Interviewer: The target is a CBS domain protein from Halobacteria, possibly just one domain of it: MTVQYIARTDVITVSPDAGIEEVATTMRDKHIGSVVVTEGDQPVGIVTDRDVGVGIWEFDDPRAATVADVMTDDPVTVESDATIYEGLQTAREAGVRRIPITEDGELVGIFTIDDVLVLIGGELGLISEVIQSHSPPYEG

The starting minibinder is: MKSTKEQFLKALKIAKELMKKYGDQGRNIEYWIVLAFQEVAPEMVLDYLFDDERFEELQELIEEYYNNQ

In silico complex, binder last:
Amino acid sequence: MTVQYIARTDVITVSPDAGIEEVATTMRDKHIGSVVVTEGDQPVGIVTDRDVGVGIWEFDDPRAATVADVMTDDPVTVESDATIYEGLQTAREAGVRRIPITEDGELVGIFTIDDVLVLIGGELGLISEVIQSHSPPYEG
Amino acid sequence: MKSTKEQFLKALKIAKELMKKYGDQGRNIEYWIVLAFQEVAPEMVLDYLFDDERFEELQELIEEYYNNQ
């Protein structure tokens, strides 16, 4: 199986010029710790709840700070035809749990470690509980 | 290892029930069928995730089912 068959295609995105307050609200309302930053259909960054928190600390007026000011440029991505093993290795090496999936440089989905573990764990058993304990809900 | 046609049909039924209950959430039917195999034949899940030949056999079963409706 390749990552495209696990991925969610309903990816939540923001523009680079969005305010960090807007992104923080999106993260809270959607219960997510990271958002893909796009220009058109291309992933150009990743912004995390940690990045938002650092942005608030570092800026005199956080309401003037944009996603581009705090995001990680050149995000780690995987091709949609990458194997699950390749997707997992990329996530491990990058230290991330959510990876944008691309086709011809365009964002087509999101691959997550949690989705693989739900499939392996089945009934959301002990494997799922171990994974949740390593993924703090408020930090990112 | 191969799933039986009976196991596949049971997993497909569960997958359709899950998709009806929760929506497809922007995921392929293969995701939902593999998830359903946790209830039917959990030993097949690792094969579908990590063995391309086993996953291709699953895709053939899906294709055969929809061609014969």

Designer: Every structure and binding effect here is a computational prediction, with no experimental measurement behind it.

Interviewer: Is the Gly26Leu/Gln38Thr/Phe55Ile variant going to bind the target worse?

Designer: Yes, far worse by prediction, with no reliable placement on the target. In the starting design, the loop backbone at Gly26 hydrogen-bonds to target Thr9, Gln38 in helix 2 bonds to the backbone of target Val118, Leu119 and Gly122, and Phe55 in helix 4 rests on target Met1 and Tyr5. Threonine may be too short for glutamine's job, but any of these substitutions could be responsible.

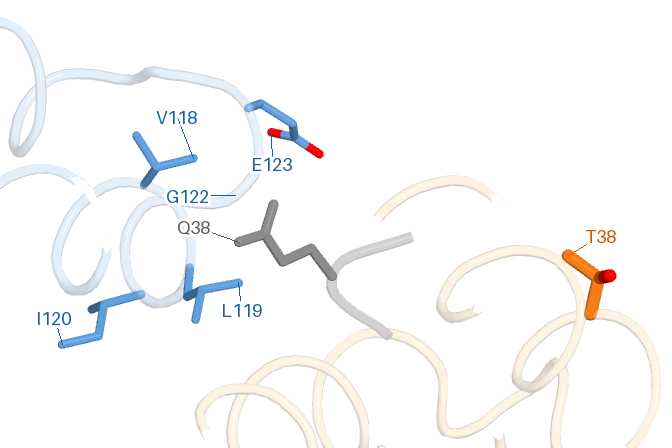
Gln38Thr is overlaid on the earlier pose near target Val118, Leu119 and Gly122, with the old side chain gray, the new one orange and target residues blue. Here and below, any dashes link polar atoms that lie close in one sampled model; the discussion ignores those that don't recur across predictions.

Interviewer: What would you expect from Leu35Met/Tyr48Phe?

Designer: Much weaker binding, likely, and the binding position becomes uncertain. Leu35 in helix 2 leans on target Leu119, while Tyr48 in helix 3 bonds backbone to backbone with target Met1. Both substitutions are conservative, and those contacts don't explain such a drop.

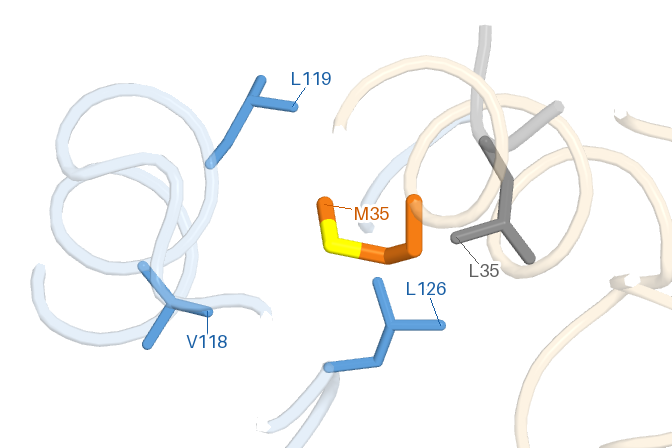
Leu35Met is shown with target Val118, Leu119 and Leu126.

Interviewer: Does Leu35Gln/Glu39Gln make a better or a worse binder?

Designer: A worse one, as modelled. Gln35 still meets target Leu119, but a polar amide probably suits that greasy neighbour less than leucine does. Nearby, Glu39 only grazes target Glu123, and Gln39 makes no lasting contact.

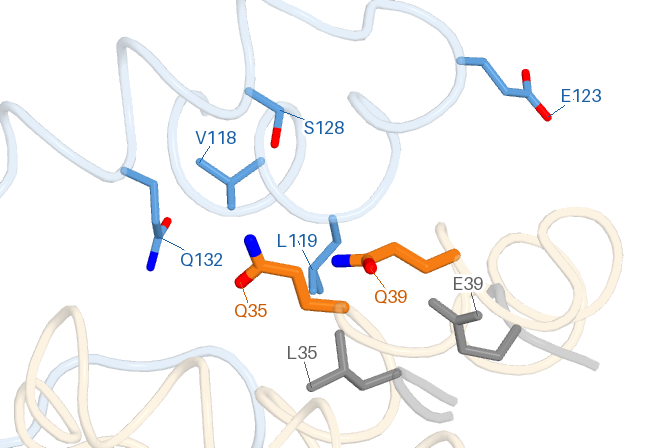
Leu35Gln/Glu39Gln is shown with target Val118, Leu119 and Glu123.

Interviewer: Will Gly26Gln/Tyr48Trp weaken binding?

Designer: Yes, that is the prediction, and no dependable pose emerges. Both original residues bond through their backbones, to target Thr9 and Met1 respectively. Larger side chains might disturb that close approach.

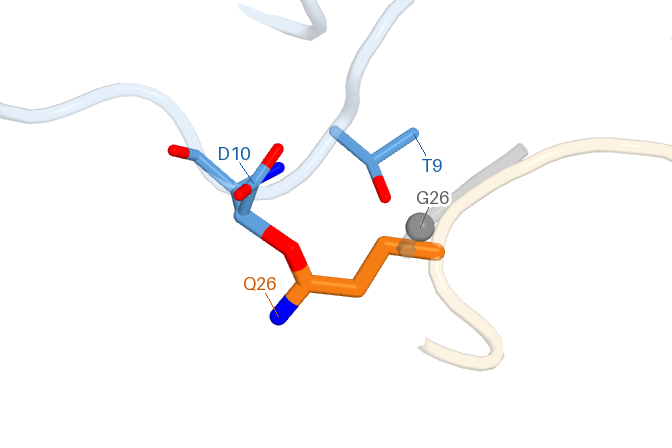
Gly26Gln is shown with target Thr9 and Asp10.

Interviewer: What should I expect from Arg27Glu/Tyr31Phe/Gln38Thr?

Designer: Probably much weaker binding, with no settled placement, so the starting design remains the running best. Arg27 in the loop forms a salt bridge with target Asp115, and glutamate would likely repel that partner, despite the positive target Arg8 nearby. Gln38's hydrogen bonds are also at risk. Any effect of changing Tyr31, which lies on target Ile6 and Leu119, is hidden.

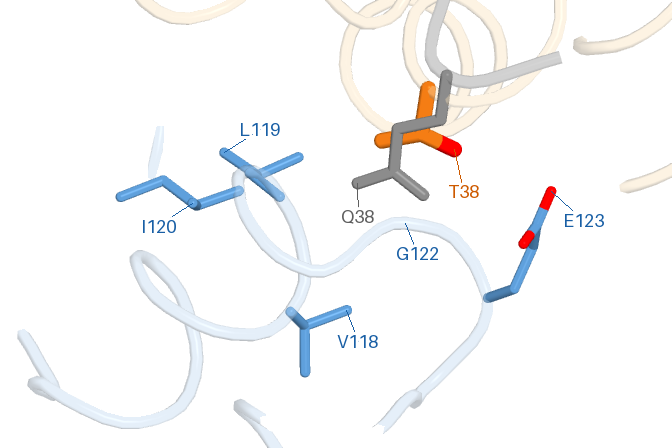
Gln38Thr is overlaid on the earlier pose beside target Val118, Leu119 and Gly122.

Interviewer: Is the binder better or worse with Tyr31Phe/Val34Leu?

Designer: Better, by prediction, and this becomes the running best. Both sit in helix 2. Phe31 keeps target Ile6 and Leu119 and adds contact with Asp115, while Leu34 covers target Met1 and Leu119 as valine does. Dropping a hydroxyl and lengthening a hydrophobic side chain may fit this nonpolar patch more snugly, though I can't divide the credit.

Elsewhere, binder Tyr22 and Gln25 pick up target Ile131, and Gln25 bonds to target Arg8. Binder Arg27 and Tyr48 lose their hydrogen bonds to the backbone of target Ile6 and Met1, and binder Asn28 leaves target Tyr5.

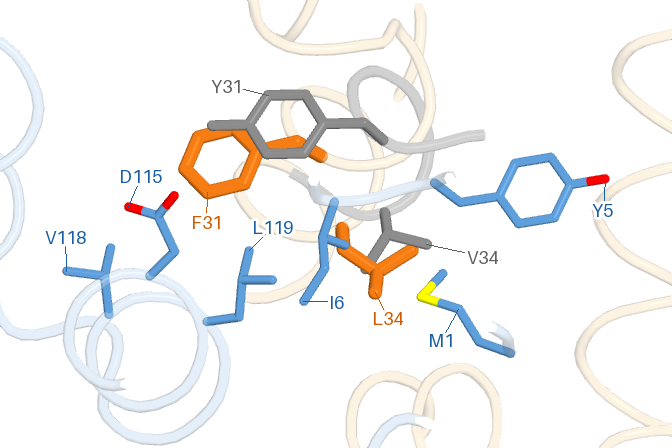
Tyr31Phe/Val34Leu is shown with target Met1, Ile6, Asp115 and Leu119.

Interviewer: Is Phe31His/Val45Tyr/Phe50Asp going to bind worse?

Designer: Yes, far worse in the prediction, which finds no convincing pose. Phe50 in helix 3 sits against target Ile84, Leu88 and Ile120, a poor setting for aspartate's charge. Histidine makes position 31 more polar, and tyrosine could crowd position 45, where valine just brushes target Leu119.

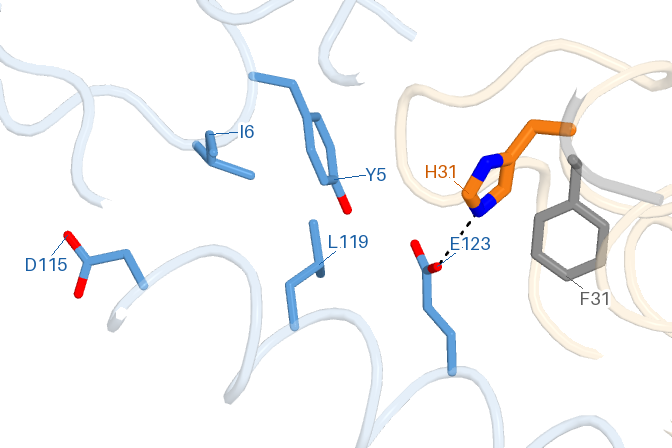
Phe31His is shown with target Ile6, Asp115 and Leu119.

Interviewer: What would Gly26His/Trp32Phe do?

Designer: Expect much weaker binding, with the placement in doubt. Histidine adds bulk where the loop meets target Thr9, and phenylalanine shrinks the helix 2 ring that touches target Ile131. Either might matter.

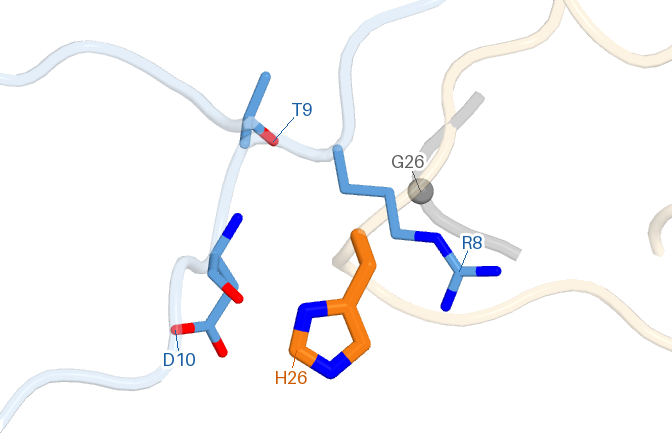
Gly26His is shown with target Arg8, Thr9 and Asp10.

Interviewer: How would you assess Leu34Ile/Leu49Tyr?

Designer: As a far worse predicted binder, lacking a trustworthy pose. Both leucines press on target Leu119, from helices 2 and 3. Isoleucine branches closer to the backbone and tyrosine is larger and more polar, so shape may count here as well as greasiness.

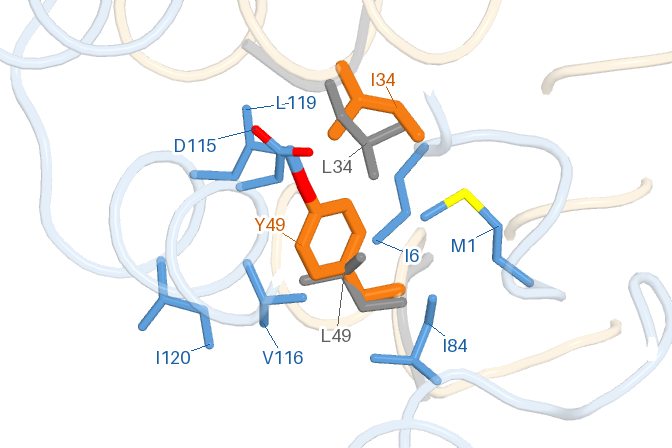
Leu34Ile/Leu49Tyr is shown with target Met1, Leu119 and Ile120.

Interviewer: Does Gln25Asp/Phe31Tyr reduce binding?

Designer: Yes, it is predicted to, and the binder shifts. In the loop, Gln25 bonds to target Arg8 and Ile131, whereas the shorter Asp25 only skims target Arg8 and Asp10. Tyr31 keeps target Ile6 and Leu119 but loses Asp115. That fits a preference for phenylalanine without isolating it.

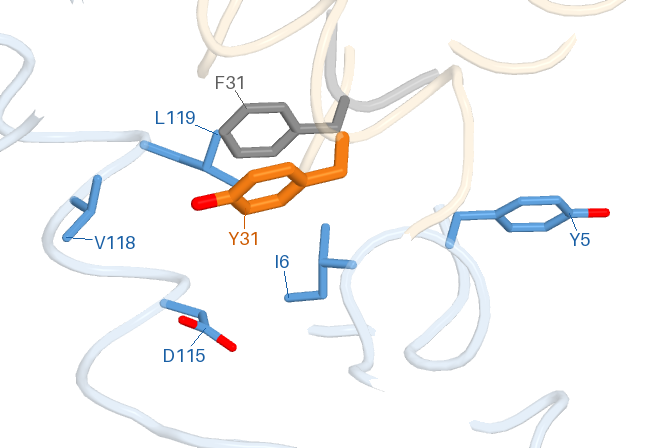
Phe31Tyr is shown with target Ile6, Asp115 and Leu119.

Interviewer: What do you expect with Met19Lys/Asn28Pro/Leu35Tyr?

Designer: Weaker binding, likely. Position 19 in helix 1 stays clear of the target. Pro28 touches target Tyr5 but gives up asparagine's hydrogen bond to the backbone of target Gln4, and it may stiffen the loop. Tyr35 meets target Val118 in place of Leu119 and Ile127, while binder Tyr22 and Gln25 let go of target Ile131.

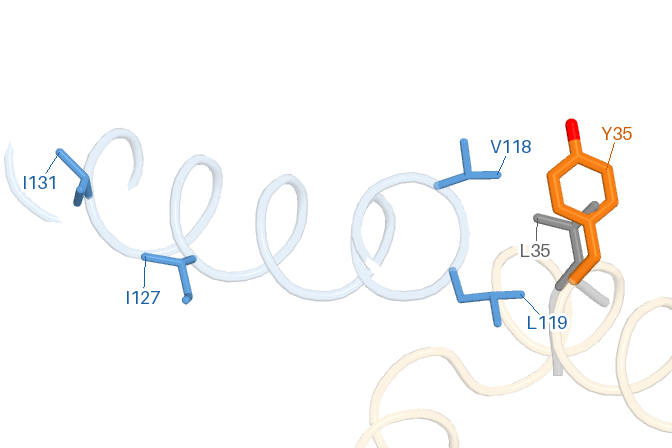
Leu35Tyr is shown with target Val118, Leu119, Ile127 and Ile131.

Interviewer: Better or worse with Arg27Glu/Phe31Trp/Leu49Trp?

Designer: Far worse, as computed, and the pose is unresolved. Glutamate again removes the positive partner of target Asp115, and the tryptophans may overfill the space that Phe31 and Leu49 occupy around target Leu119.

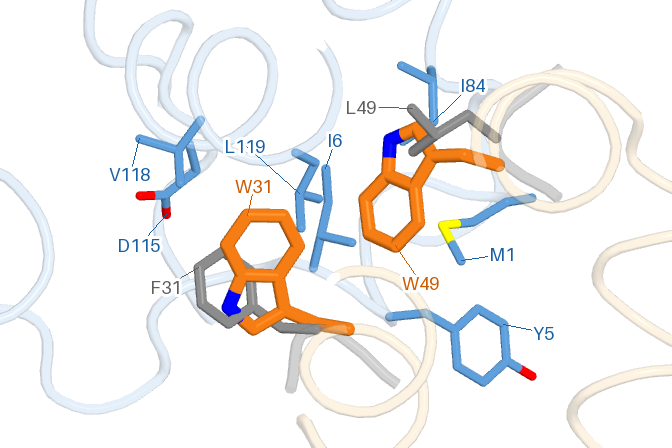
Phe31Trp/Leu49Trp is overlaid on the earlier pose near target Ile6, Asp115 and Leu119.

Interviewer: Will Leu35Ile/Tyr48Asp bind worse?

Designer: Yes, much worse by prediction, without a credible placement. Leu35 lies against target Leu119 and Ile127, where isoleucine may fit differently. Tyr48 now hardly reaches target Met1, so the contacts say little about aspartate's part.

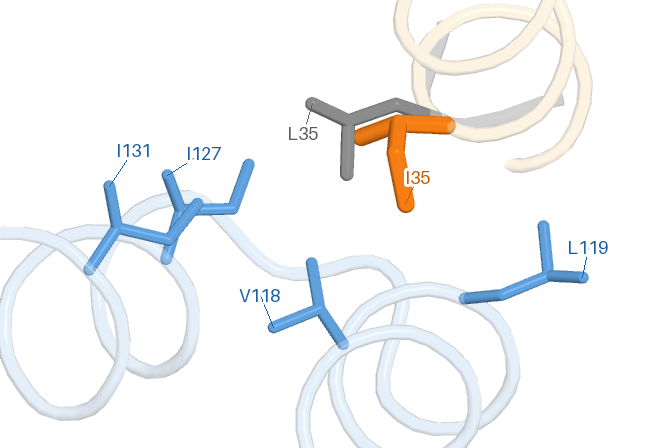
Leu35Ile is shown with target Val118, Leu119 and Ile127.

Interviewer: What would you expect of Asn28Asp/Phe50Arg?

Designer: Probably far weaker binding, and no firm pose. Aspartate's side chain cannot donate a hydrogen bond to the backbone of target Gln4 as asparagine's can. Arginine brings a charge to the hydrophobic patch of target Ile84, Leu88 and Ile120.

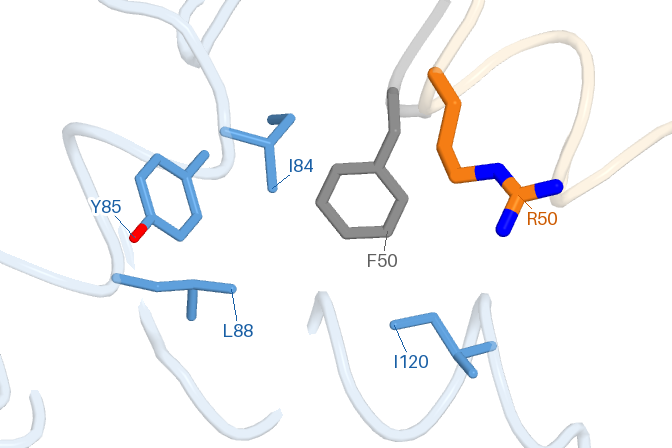
Phe50Arg is shown with target Ile84, Tyr85, Leu88 and Ile120.

Interviewer: Does Ser3Val/Leu35Tyr/Leu46Val make a better or a worse binder?

Designer: A better one in the prediction, and it is the new running best. Tyr35 keeps leucine's partners, target Leu119 and Ile127, adds Val118 and Ile131, and hydrogen-bonds to the Ile127 backbone. Position 3 stays off the target, and Val46 in helix 3 gives up leucine's contact with target Ile120. The broader tyrosine is a plausible reason, but it also appears in a weaker variant, so its companions seem to matter.

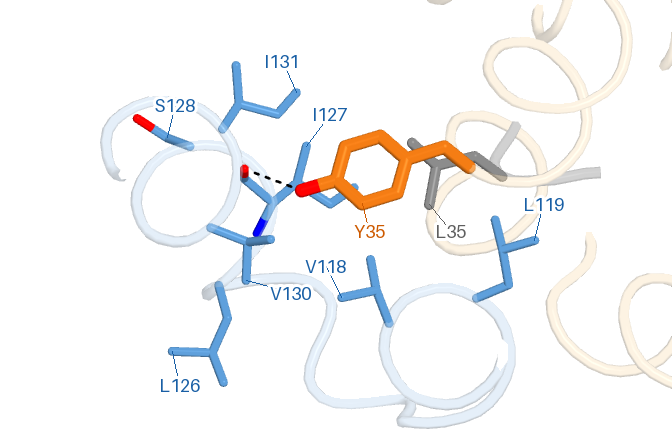
Leu35Tyr is shown with target Val118, Leu119, Ile127 and Ile131.

Interviewer: Is Asp47Glu/Ile62Glu going to bind worse?

Designer: No, it is predicted to bind better, and takes over as the running best. Neither position, in helices 3 and 4, holds a contact with the target before or after, and binder Gln59 stops packing against target Tyr5. The contacts leave this gain unexplained.

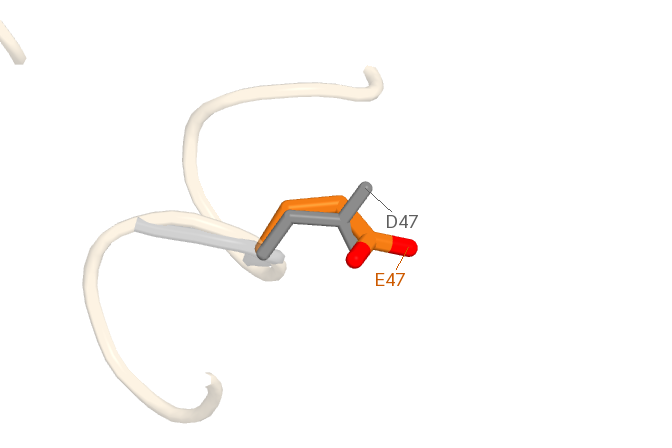
Asp47Glu is shown with no target residue close enough to draw.

Interviewer: What would Tyr35Thr/Phe55Asn do?

Designer: Expect much weaker binding. In the running best, Tyr35 rests only on target Val118, so its wider reach seems changeable. Thr35 meets target Leu124 instead. Asn55 keeps target Met1 but loses Tyr5. Swapping rings for small polar groups probably leaves less hydrophobic surface covered.

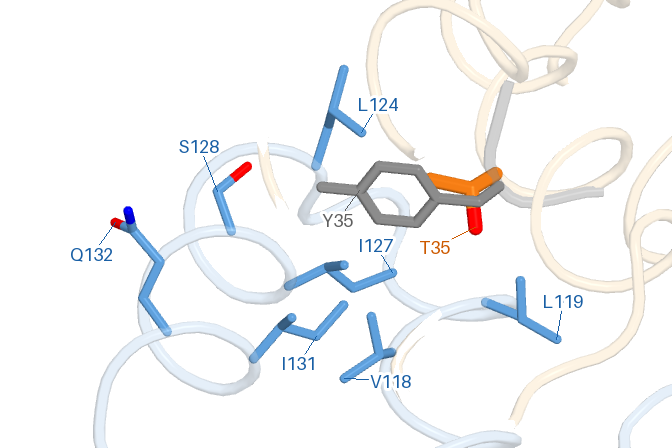
Tyr35Thr is shown with target Val118, Leu119 and Leu124.

Interviewer: How do you assess Gly26Leu/Phe50Val?

Designer: As a far worse binder, by prediction, in a shifted position. Leu26 keeps the backbone-to-backbone bond with target Thr9 and touches Asp10, but loses glycine's other bond to Thr9. Val50, presumably too short, leaves target Ile84, Leu88 and Ile120, and binder Leu49 also slips off Ile120.

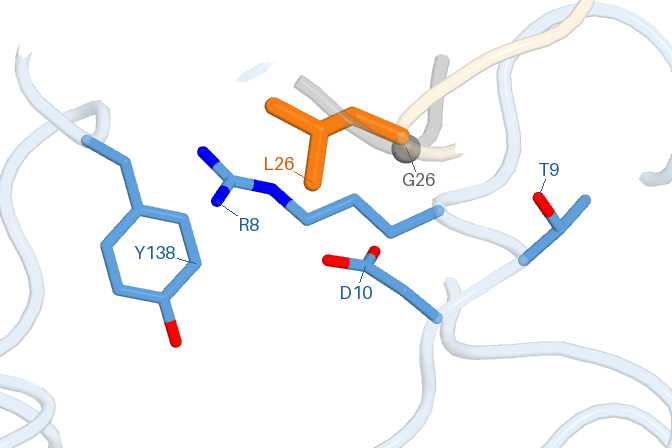
Gly26Leu is shown with target Arg8, Thr9 and Asp10.

Interviewer: Will Phe31Asp/Tyr48Lys/Phe55Tyr weaken binding?

Designer: Yes, greatly, according to the prediction, with no reliable pose. Aspartate replaces a ring on target Ile6 and Leu119 and puts a like charge beside target Asp115. That is a plausible cause, though lysine near target Met1 or an added hydroxyl by target Tyr5 could contribute.

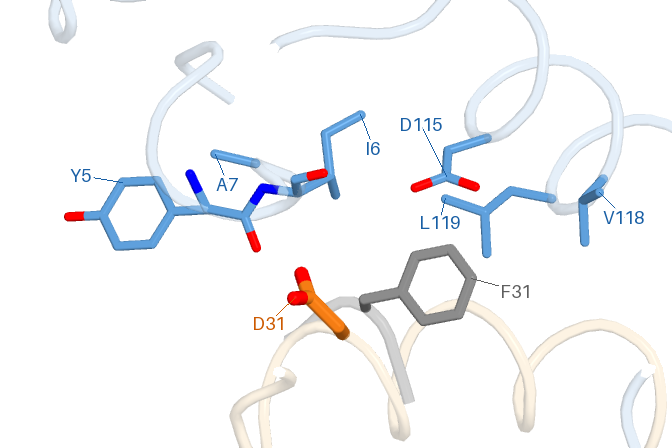
Phe31Asp is overlaid on the earlier pose near target Ile6, Asp115 and Leu119.

Interviewer: Which design comes out best overall?

Designer: The one carrying Ser3Val/Tyr31Phe/Val34Leu/Leu35Tyr/Leu46Val/Asp47Glu/Ile62Glu. It is predicted to bind far better than the start, with a confidently modelled interface.

Its sequence is: MKVTKEQFLKALKIAKELMKKYGDQGRNIEFWILYAFQEVAPEMVVEYLFDDERFEELQELEEEYYNNQ

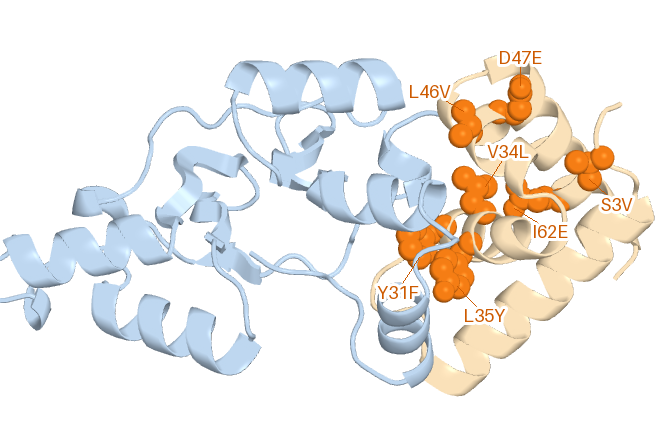
The whole final complex shows the target in pale blue, the binder in pale orange and the side chains that differ from the start as orange spheres.

Interviewer: What does this target want from a binder?

Designer: The predictions favor well-fitted hydrophobic side chains around target Leu119, supplied by binder Phe31, Leu34, Val45 and Leu49, with Tyr35 beside them on target Val118. They also favor aromatic rings at binder Phe50, against target Ile84, Leu88 and Ile120, and at Phe55, against target Met1 and Tyr5.

Around that packing, they favor glycine at binder position 26 beside target Thr9, a positive Arg27 for target Asp115, and amides at Asn28 and Gln38 to bond with the target's backbone.

They disfavor charges at binder positions 31 and 50, small polar residues at 35 and 55, bulky rings at 49, and side chains at 26. Every step combines substitutions, so these preferences are inferences from the overall pattern.